Mutating a nanobody against a resolvase-type catalytic domain

The target was a resolvase/invertase-type recombinase catalytic domain-containing protein from Bacillota: METSKVFIYCRVLSEEARSLLEYQEDVLREYADILDIEVFAVAREIGSGKHFGSRGMEKLIYYVVNEKVNLIFVYDKTRICIYDELFAEFKMLCDKHDVLIVTMDELKLLYDKNLFLGHDE

The starting nanobody was: QVQLQESGGGLVQPGGSLRLSCAASGFTFSSKNMYWVRQAPEKGLEWVSTIRSKTGTIYYKDSVKGRFTVSRDNAKNTLYLQMNSLKPEDAAQYYCAKPQLSLRGSLTVSLSRGQGTQVTVSS

Structure prediction before any mutation:
Amino acid sequence: METSKVFIYCRVLSEEARSLLEYQEDVLREYADILDIEVFAVAREIGSGKHFGSRGMEKLIYYVVNEKVNLIFVYDKTRICIYDELFAEFKMLCDKHDVLIVTMDELKLLYDKNLFLGHDE
Amino acid sequence: QVQLQESGGGLVQPGGSLRLSCAASGFTFSSKNMYWVRQAPEKGLEWVSTIRSKTGTIYYKDSVKGRFTVSRDNAKNTLYLQMNSLKPEDAAQYYCAKPQLSLRGSLTVSLSRGQGTQVTVSS
């Protein structure tokens, strides 16, 4: 894939936290905009993060396997899955398809380190 | 192919003014955040200003606030830097720049820039 295309994936535990879905998406879209990366797809879910059987996760996996995107932005790794072993399986799938998983903290560090930081003084 | 061409540099006395231009081609200029950076002979690259495409928000390095003004003309694919009240410490090669991403093994970012234009300030 010659251009950067990102899948933004957001998840919260319950409906009461729905505003945090909007927050996750807004922050991740802001970093995509700062870095001039095309937001190709978004999934927003309410769920426990204990398995990959959710509609949004199935969509994400479909995009990874079919190489529709080369980046996944998440707020943190637990948005994908709260269990380290299952996250590692997802990471291996992404590596197989040359898809990078990038967290909010990694995006901030990458921006600060590489774009000459008048904003951070 | 991405091209950035800076112009408008020259020699001025302290307190003088210059207007730099950056002609852009090979990408959708109106959708890109743009940067001004500069480099003096024994110094590393120094950030001067950023203009955001989505919001139009402009950020300046503290030492140039009030003296420098960034603008862009999306119809002409041109970025401008108006420099007033120039000081000897402003002397540098000036570049316009945009982000360049690399996805080799990890996500990395650098600034893609033009050839630059020289600003010299002397009494």
């Amino acid at each position: 894939m010659e251009t950067s295309k990102v899948f933004i994936y957001c998840r919260v535990l319950s409906e009461e936290a729905r505003s945090l879905l909007e927050y996750q998406e807004d922050v991740l879209r802001e970093y995509a905009d700062i870095l001039d990366i095309e937001v190709f797809a978004v999934a927003r879910e309410i769920g426990s993060g204990k398995h990959f059987g959710s509609r949004g996760m199935e969509k994400l996996i479909y995009y990874v396997v079919n190489e529709k995107v080369n980046l996944i932005f998440v707020y943190d790794k637990t948005r994908i899955c709260i269990y380290d072993e299952l996250f590692a399986e997802f990471k291996m799938l992404c590596d197989k398809h040359d898809v990078l998983i990038v967290t909010m903290d990694e995006l901030k560090l990458l921006y600060d380190k590489n774009l000459f930081l008048g904003h951070d003084e | 192919q991405v091209q950035l061409q800076e112009s408008g540099g020259g020699l001025v006395q302290p307190g003088g003014s210059l207007r730099l231009s950056c002609a852009a081609s090979g990408f959708t200029f109106s959708s890109k955040n743009m940067y001004w950076v500069r480099q003096a002979p024994e110094k590393g690259l120094e950030w001067v200003s950023t203009i955001r495409s989505k919001t139009g928000t402009i950020y300046y390095k503290d030492s140039v606030k009030g003296r420098f003004t960034v603008s862009r003309d999306n119809a002409k694919n041109t970025l401008y830097l108006q420099m007033n009240s120039l000081k000897p410490e402003d002397a540098a090669q000036y570049y316009c720049a945009k982000p360049q991403l690399s996805l080799r093994g990890s996500l990395t970012v650098s600034l893609s820039r033009g050839q630059g234009t020289q600003v010299t300030v002397s009494s």

The site combined hydrophobic target residues, including Leu35, Ile37, Leu71, Val102 and Leu110, with the acidic Glu30, Asp33 and Asp36. The nanobody's CDR3 loop covered the hydrophobic part, while CDR1 and CDR2 met the acids. All structures and binding effects here were computed, and nothing was measured.

Numbering runs sequentially along each chain, without an antibody scheme. Mutated residues are always the nanobody's, and the partners they touch are the target's.

The first mutant changed arginine 104 to serine and leucine 107 to phenylalanine in CDR3. Arg104 had no steady partner, while Leu107 rested on Val102 and Leu110. Predicted binding was far weaker, and no reliable complex emerged. The ring may have been too bulky, though either mutation could have been responsible.

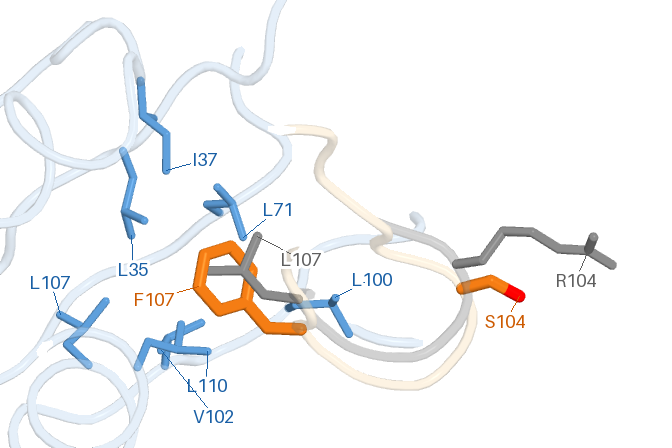
Leucine 107 to phenylalanine and arginine 104 to serine near target Val102 and Leu110, with old side chains gray, new ones orange and target residues blue. Each close-up shows one of several predicted models, with close polar atoms joined by dashes; the text counts only contacts that most of the models share.

Next came arginine 52 to histidine and tyrosine 59 to leucine in CDR2, with proline 99 to tyrosine in CDR3. Arg52 had formed salt bridges with Glu30 and Asp33; the other two only grazed the target. Predicted binding was stronger, and this became the working design. The nanobody shifted and lost the salt bridges, but Tyr99 lay against Leu115 and hydrogen-bonded to the Asn114 backbone, perhaps outweighing that loss.

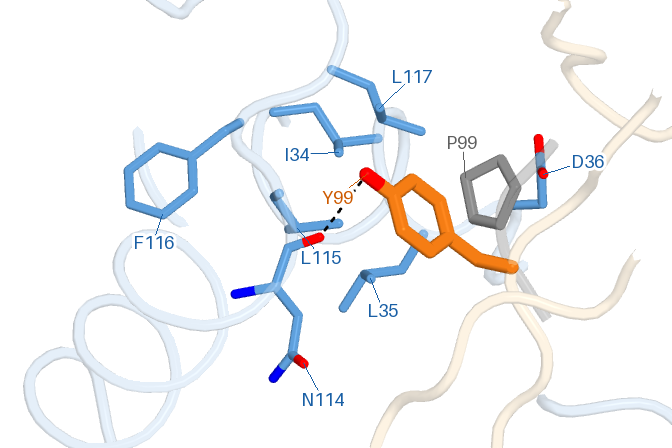
Proline 99 to tyrosine, with target Asn114 and Leu115.

In CDR3, threonine 108 to tryptophan was paired with valine 109 to asparagine. Thr108 had brushed Leu110, while Val109 sat against Leu35, Leu110 and Asn114. The pair gave much weaker predicted binding and no dependable placement. A polar amide probably suited those leucines poorly, although the large tryptophan may also have interfered.

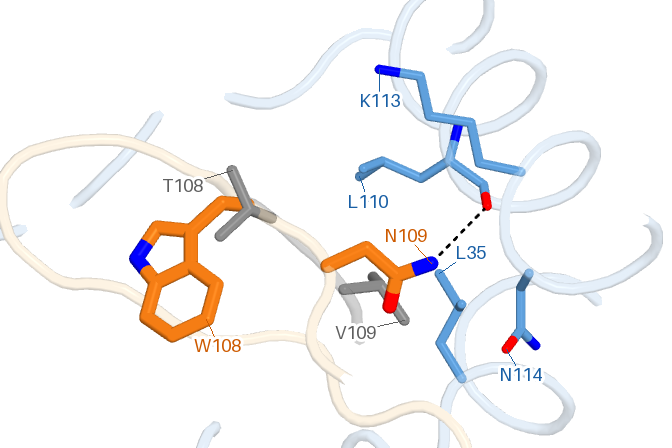
Valine 109 to asparagine and threonine 108 to tryptophan, near target Leu35 and Leu110.

Another mutant took tyrosine 35 to serine in CDR1 and tyrosine 99 to arginine. The rings had touched Leu117 and Leu115, respectively. Predicted binding weakened sharply. In the shifted complex, Ser35 had no stable contact and Arg99 only glancing ones, suggesting that these leucines needed nonpolar partners.

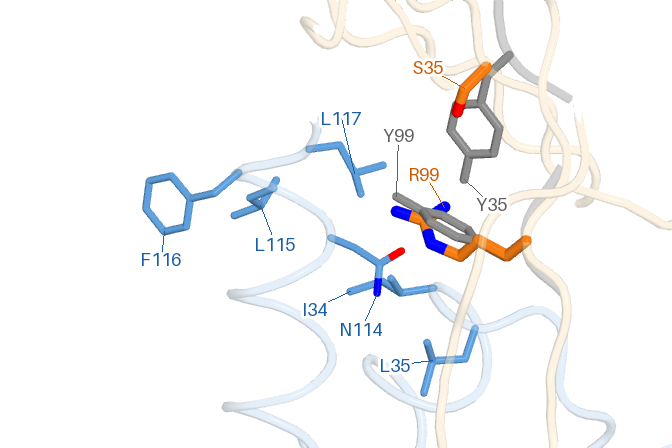
Tyrosine 99 to arginine and tyrosine 35 to serine, with target Leu115 and Leu117.

Asparagine 33 to phenylalanine, serine 53 to threonine and tyrosine 99 to histidine altered all three loops. Asn33 had hydrogen-bonded to Asp36 and the Asp33 backbone, Ser53 had skimmed Asp36, and Tyr99 had met Asn114 and Leu115. The result was far weaker predicted binding. Lost hydrogen bonds were a plausible cause, but there was no trustworthy structure to inspect.

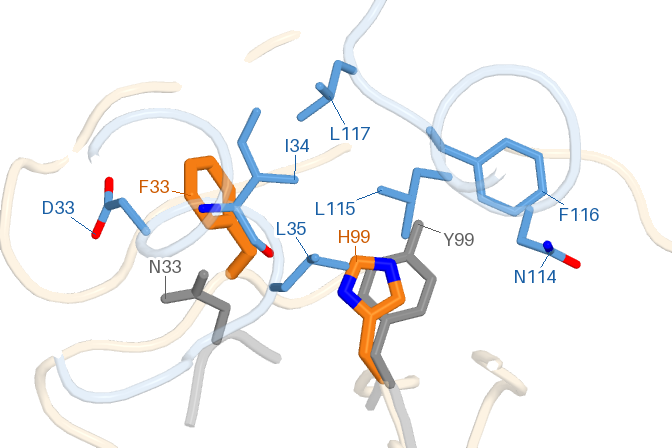
Tyrosine 99 to histidine and asparagine 33 to phenylalanine, near target Asp33 and Leu115.

Histidine 52 to arginine was then tried alone, at a position without a steady contact. Predicted binding grew stronger, and the reversion was kept. Arg52 regained its salt bridges to Glu30 and Asp33 and hydrogen-bonded to His119, its length and positive charge apparently suiting the acids. The earlier gain therefore probably came from position 59, position 99 or both.

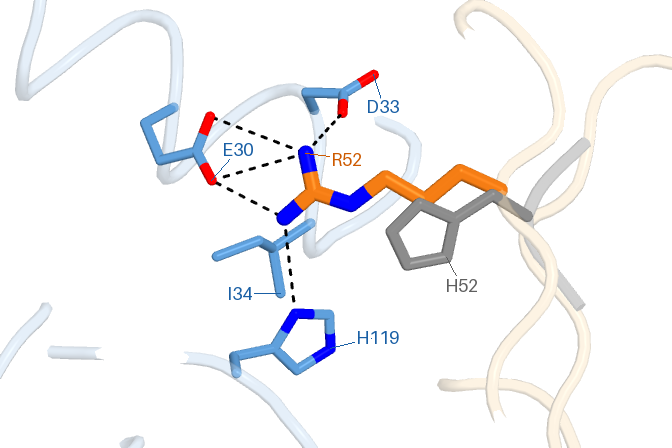
Histidine 52 to arginine, with target Glu30, Asp33 and His119.

The next mutant combined tyrosine 35 to threonine, leucine 103 to serine and leucine 107 to valine. Tyr35 had contacted Leu117 and His119. In CDR3, Leu103 had covered Asn70, Leu71 and Leu100, and Leu107 had reached Phe73, Val102 and Leu110. Predicted binding was much weaker, with no convincing arrangement of the chains. Shrinking all three likely removed too much hydrophobic surface.

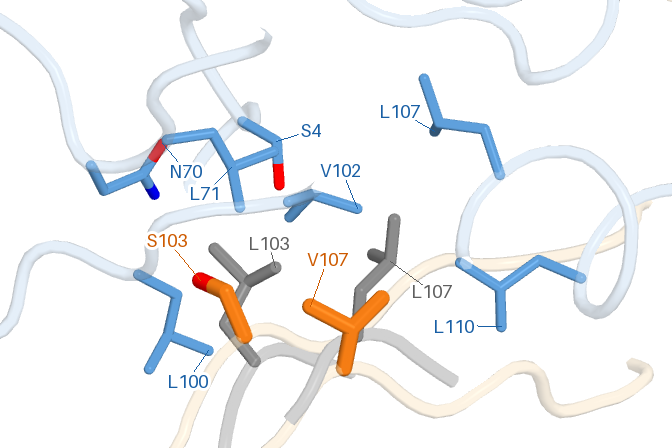
Leucine 107 to valine and leucine 103 to serine, near target Leu71, Leu100 and Val102.

Lysine 32 to arginine replaced a CDR1 residue lying against Asp36. Predicted binding was essentially unchanged, and the lysine stayed. Arginine made the same contact, so the two positive side chains seemed interchangeable.

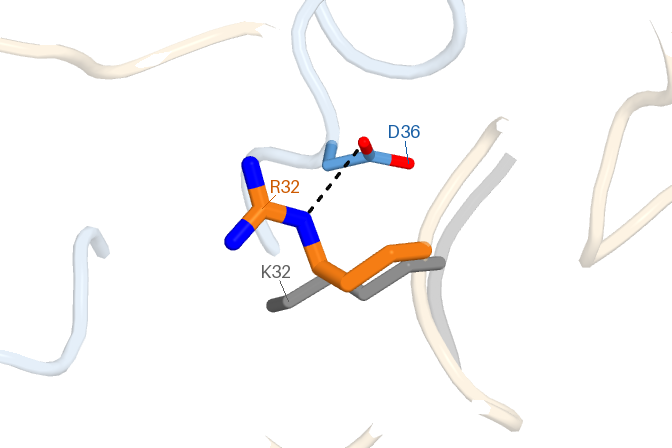
Lysine 32 to arginine, beside target Asp36.

Tyrosine 35 to tryptophan came with threonine 108 to isoleucine. Tyr35 had touched Leu117 and hydrogen-bonded to His119, while Thr108 just reached Leu110. This mutant had weaker predicted binding. Trp35 bonded to the Phe116 backbone, Ile108 found no lasting partner, and nanobody positions 35 and 52 both lost their hydrogen bonds to His119, which may have contributed.

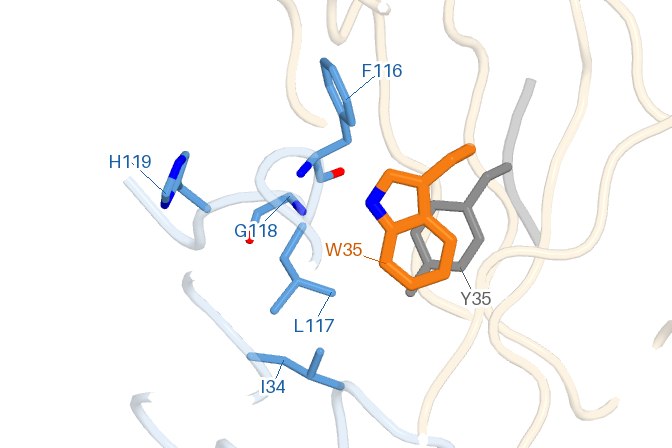
Tyrosine 35 to tryptophan, with target Phe116, Leu117 and His119.

Tyrosine 35 to tryptophan was also paired with tyrosine 99 to valine. Both tyrosines had touched Leu117, with Tyr99 on Leu115 as well. Predicted binding was stronger, and both mutations entered the working design. Trp35 settled on Leu115, Val99 met Leu35 and Leu115, and the nanobody's framework Trp47 formed a backbone hydrogen bond with Leu117. The His119 hydrogen bonds vanished here too, so they were evidently dispensable. A smaller residue at 99 may have made room for tryptophan, but neither mutation was tested alone.

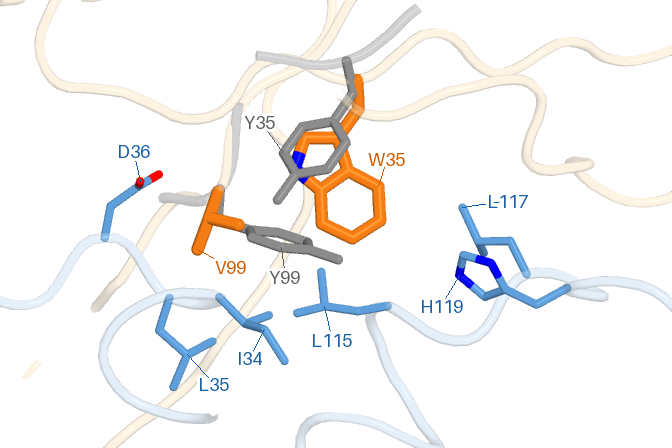
Tyrosine 99 to valine and tyrosine 35 to tryptophan, near target Leu35, Leu115 and Leu117.

Then came arginine 52 to lysine, leucine 103 to glycine and threonine 108 to serine. Arg52 had paired with Glu30 and Asp33, Leu103 with Asn70, Leu71 and Leu100, and Thr108 loosely with Leu110. Predicted binding hardly moved, and the working design stood. Lys52 kept the Asp33 salt bridge, while the other two positions made little contact. The contacts did not explain why these losses cost so little.

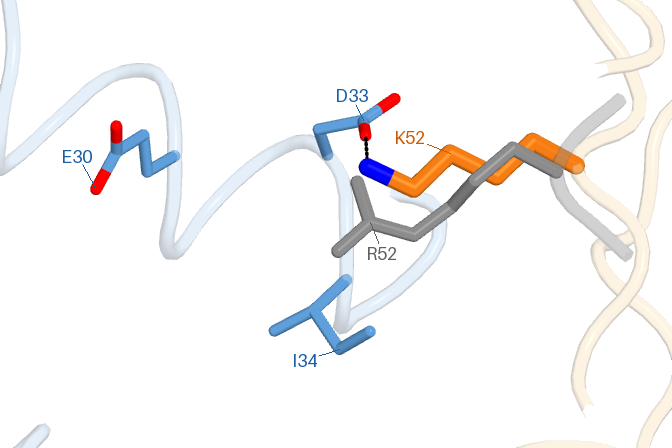
Arginine 52 to lysine, with target Glu30 and Asp33.

Leucine 101 to glutamate and glycine 105 to aspartate put two acids into CDR3. Leu101 had nestled against Leu35 and Ile37, and Gly105 had grazed Leu100. Binding was predicted to be far weaker. The nanobody moved, and neither acid held a contact, plausibly because negative charge fitted badly on a hydrophobic surface bordered by acids.

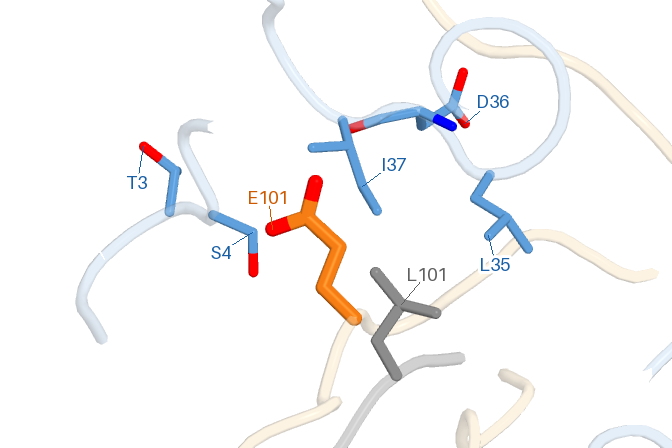
Leucine 101 to glutamate, near target Leu35, Asp36 and Ile37.

Asparagine 33 to serine was combined with leucine 103 to arginine. Asn33 had hydrogen-bonded to Asp36 and the backbone of Asp33 and Ile34, while Leu103 lay on Asn70, Leu71 and Leu100. Predicted binding became much weaker, even though Arg103 gained a salt bridge with Asp98. Ser33 held only Asp36, and the nanobody's Trp47 lost its bond to Leu117. Serine may have been too short, though arginine could have shared the blame.

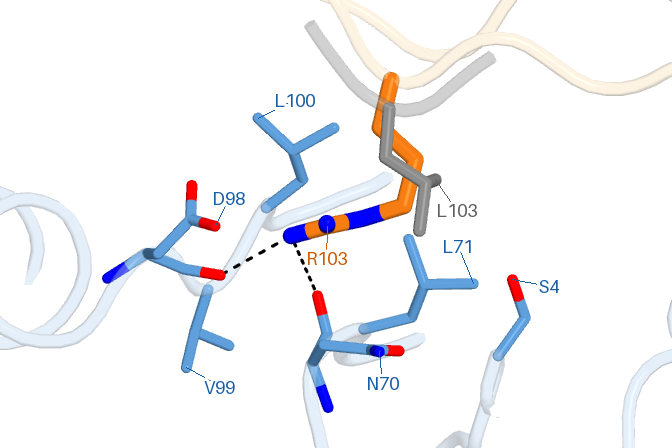
Leucine 103 to arginine, with target Asn70, Asp98 and Leu100.

Asparagine 33 to phenylalanine, on its own, replaced the same hydrogen-bonding amide with a ring. This made predicted binding far weaker. Phe33 leaned on Asp33 and Ile34 without hydrogen bonds, and the bond from nanobody Trp47 to Leu117 disappeared again. New contacts elsewhere apparently could not replace that network.

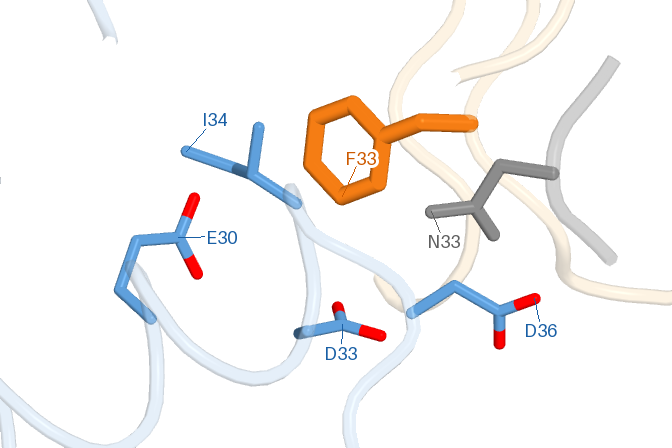
Asparagine 33 to phenylalanine, near target Asp33, Ile34 and Asp36.

A further mutant carried tryptophan 35 to tyrosine, leucine 59 to tyrosine and leucine 107 to phenylalanine. Trp35 had touched Leu115, Leu59 nothing consistently, and Leu107 both Val102 and Leu110. Predicted binding was weaker. Phe107 additionally reached Leu35, Ile37 and Leu71, so a ring could fit, but Tyr35 left Leu115 and the nanobody's Val109 left Asn114. Those losses may have outweighed the added packing.

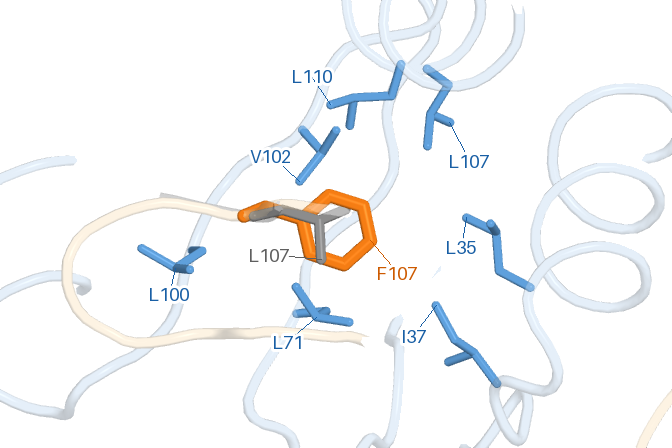
Leucine 107 to phenylalanine, with target Leu35, Ile37, Leu71, Val102 and Leu110.

The best design overall carried tyrosine 35 to tryptophan, tyrosine 59 to leucine and proline 99 to valine. Its interface was modelled with confidence, and its predicted binding was far stronger than at the start.

Its sequence was: QVQLQESGGGLVQPGGSLRLSCAASGFTFSSKNMWWVRQAPEKGLEWVSTIRSKTGTILYKDSVKGRFTVSRDNAKNTLYLQMNSLKPEDAAQYYCAKVQLSLRGSLTVSLSRGQGTQVTVSS

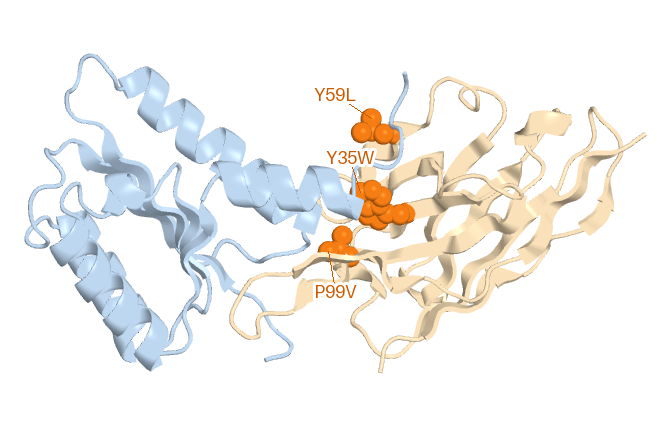
The final complex, with the target pale blue, the nanobody pale orange and side chains that differ from the start as orange spheres.

For this target, the predictions favored a hydrophobic CDR3, with nanobody Val99, Leu101, Leu107 and Val109 covering target Leu35, Ile37, Val102, Leu110 and Leu115. Nanobody Trp35 did best alongside Val99, a pairing that brought the framework backbone onto target Leu117. At the acidic edge, they favored the nanobody's Asn33 for its hydrogen bonds and a positive side chain at 52.

Nanobody position 32 accepted lysine or arginine, and 103 tolerated glycine in one combination. The clearest change to avoid was replacing Asn33. With less certainty, because the mutations came in groups, the predictions also disfavored acids at 101 and 105, small polar residues at 35, polar or charged replacements for valine at 99 and 109, and resizing the leucine at 107.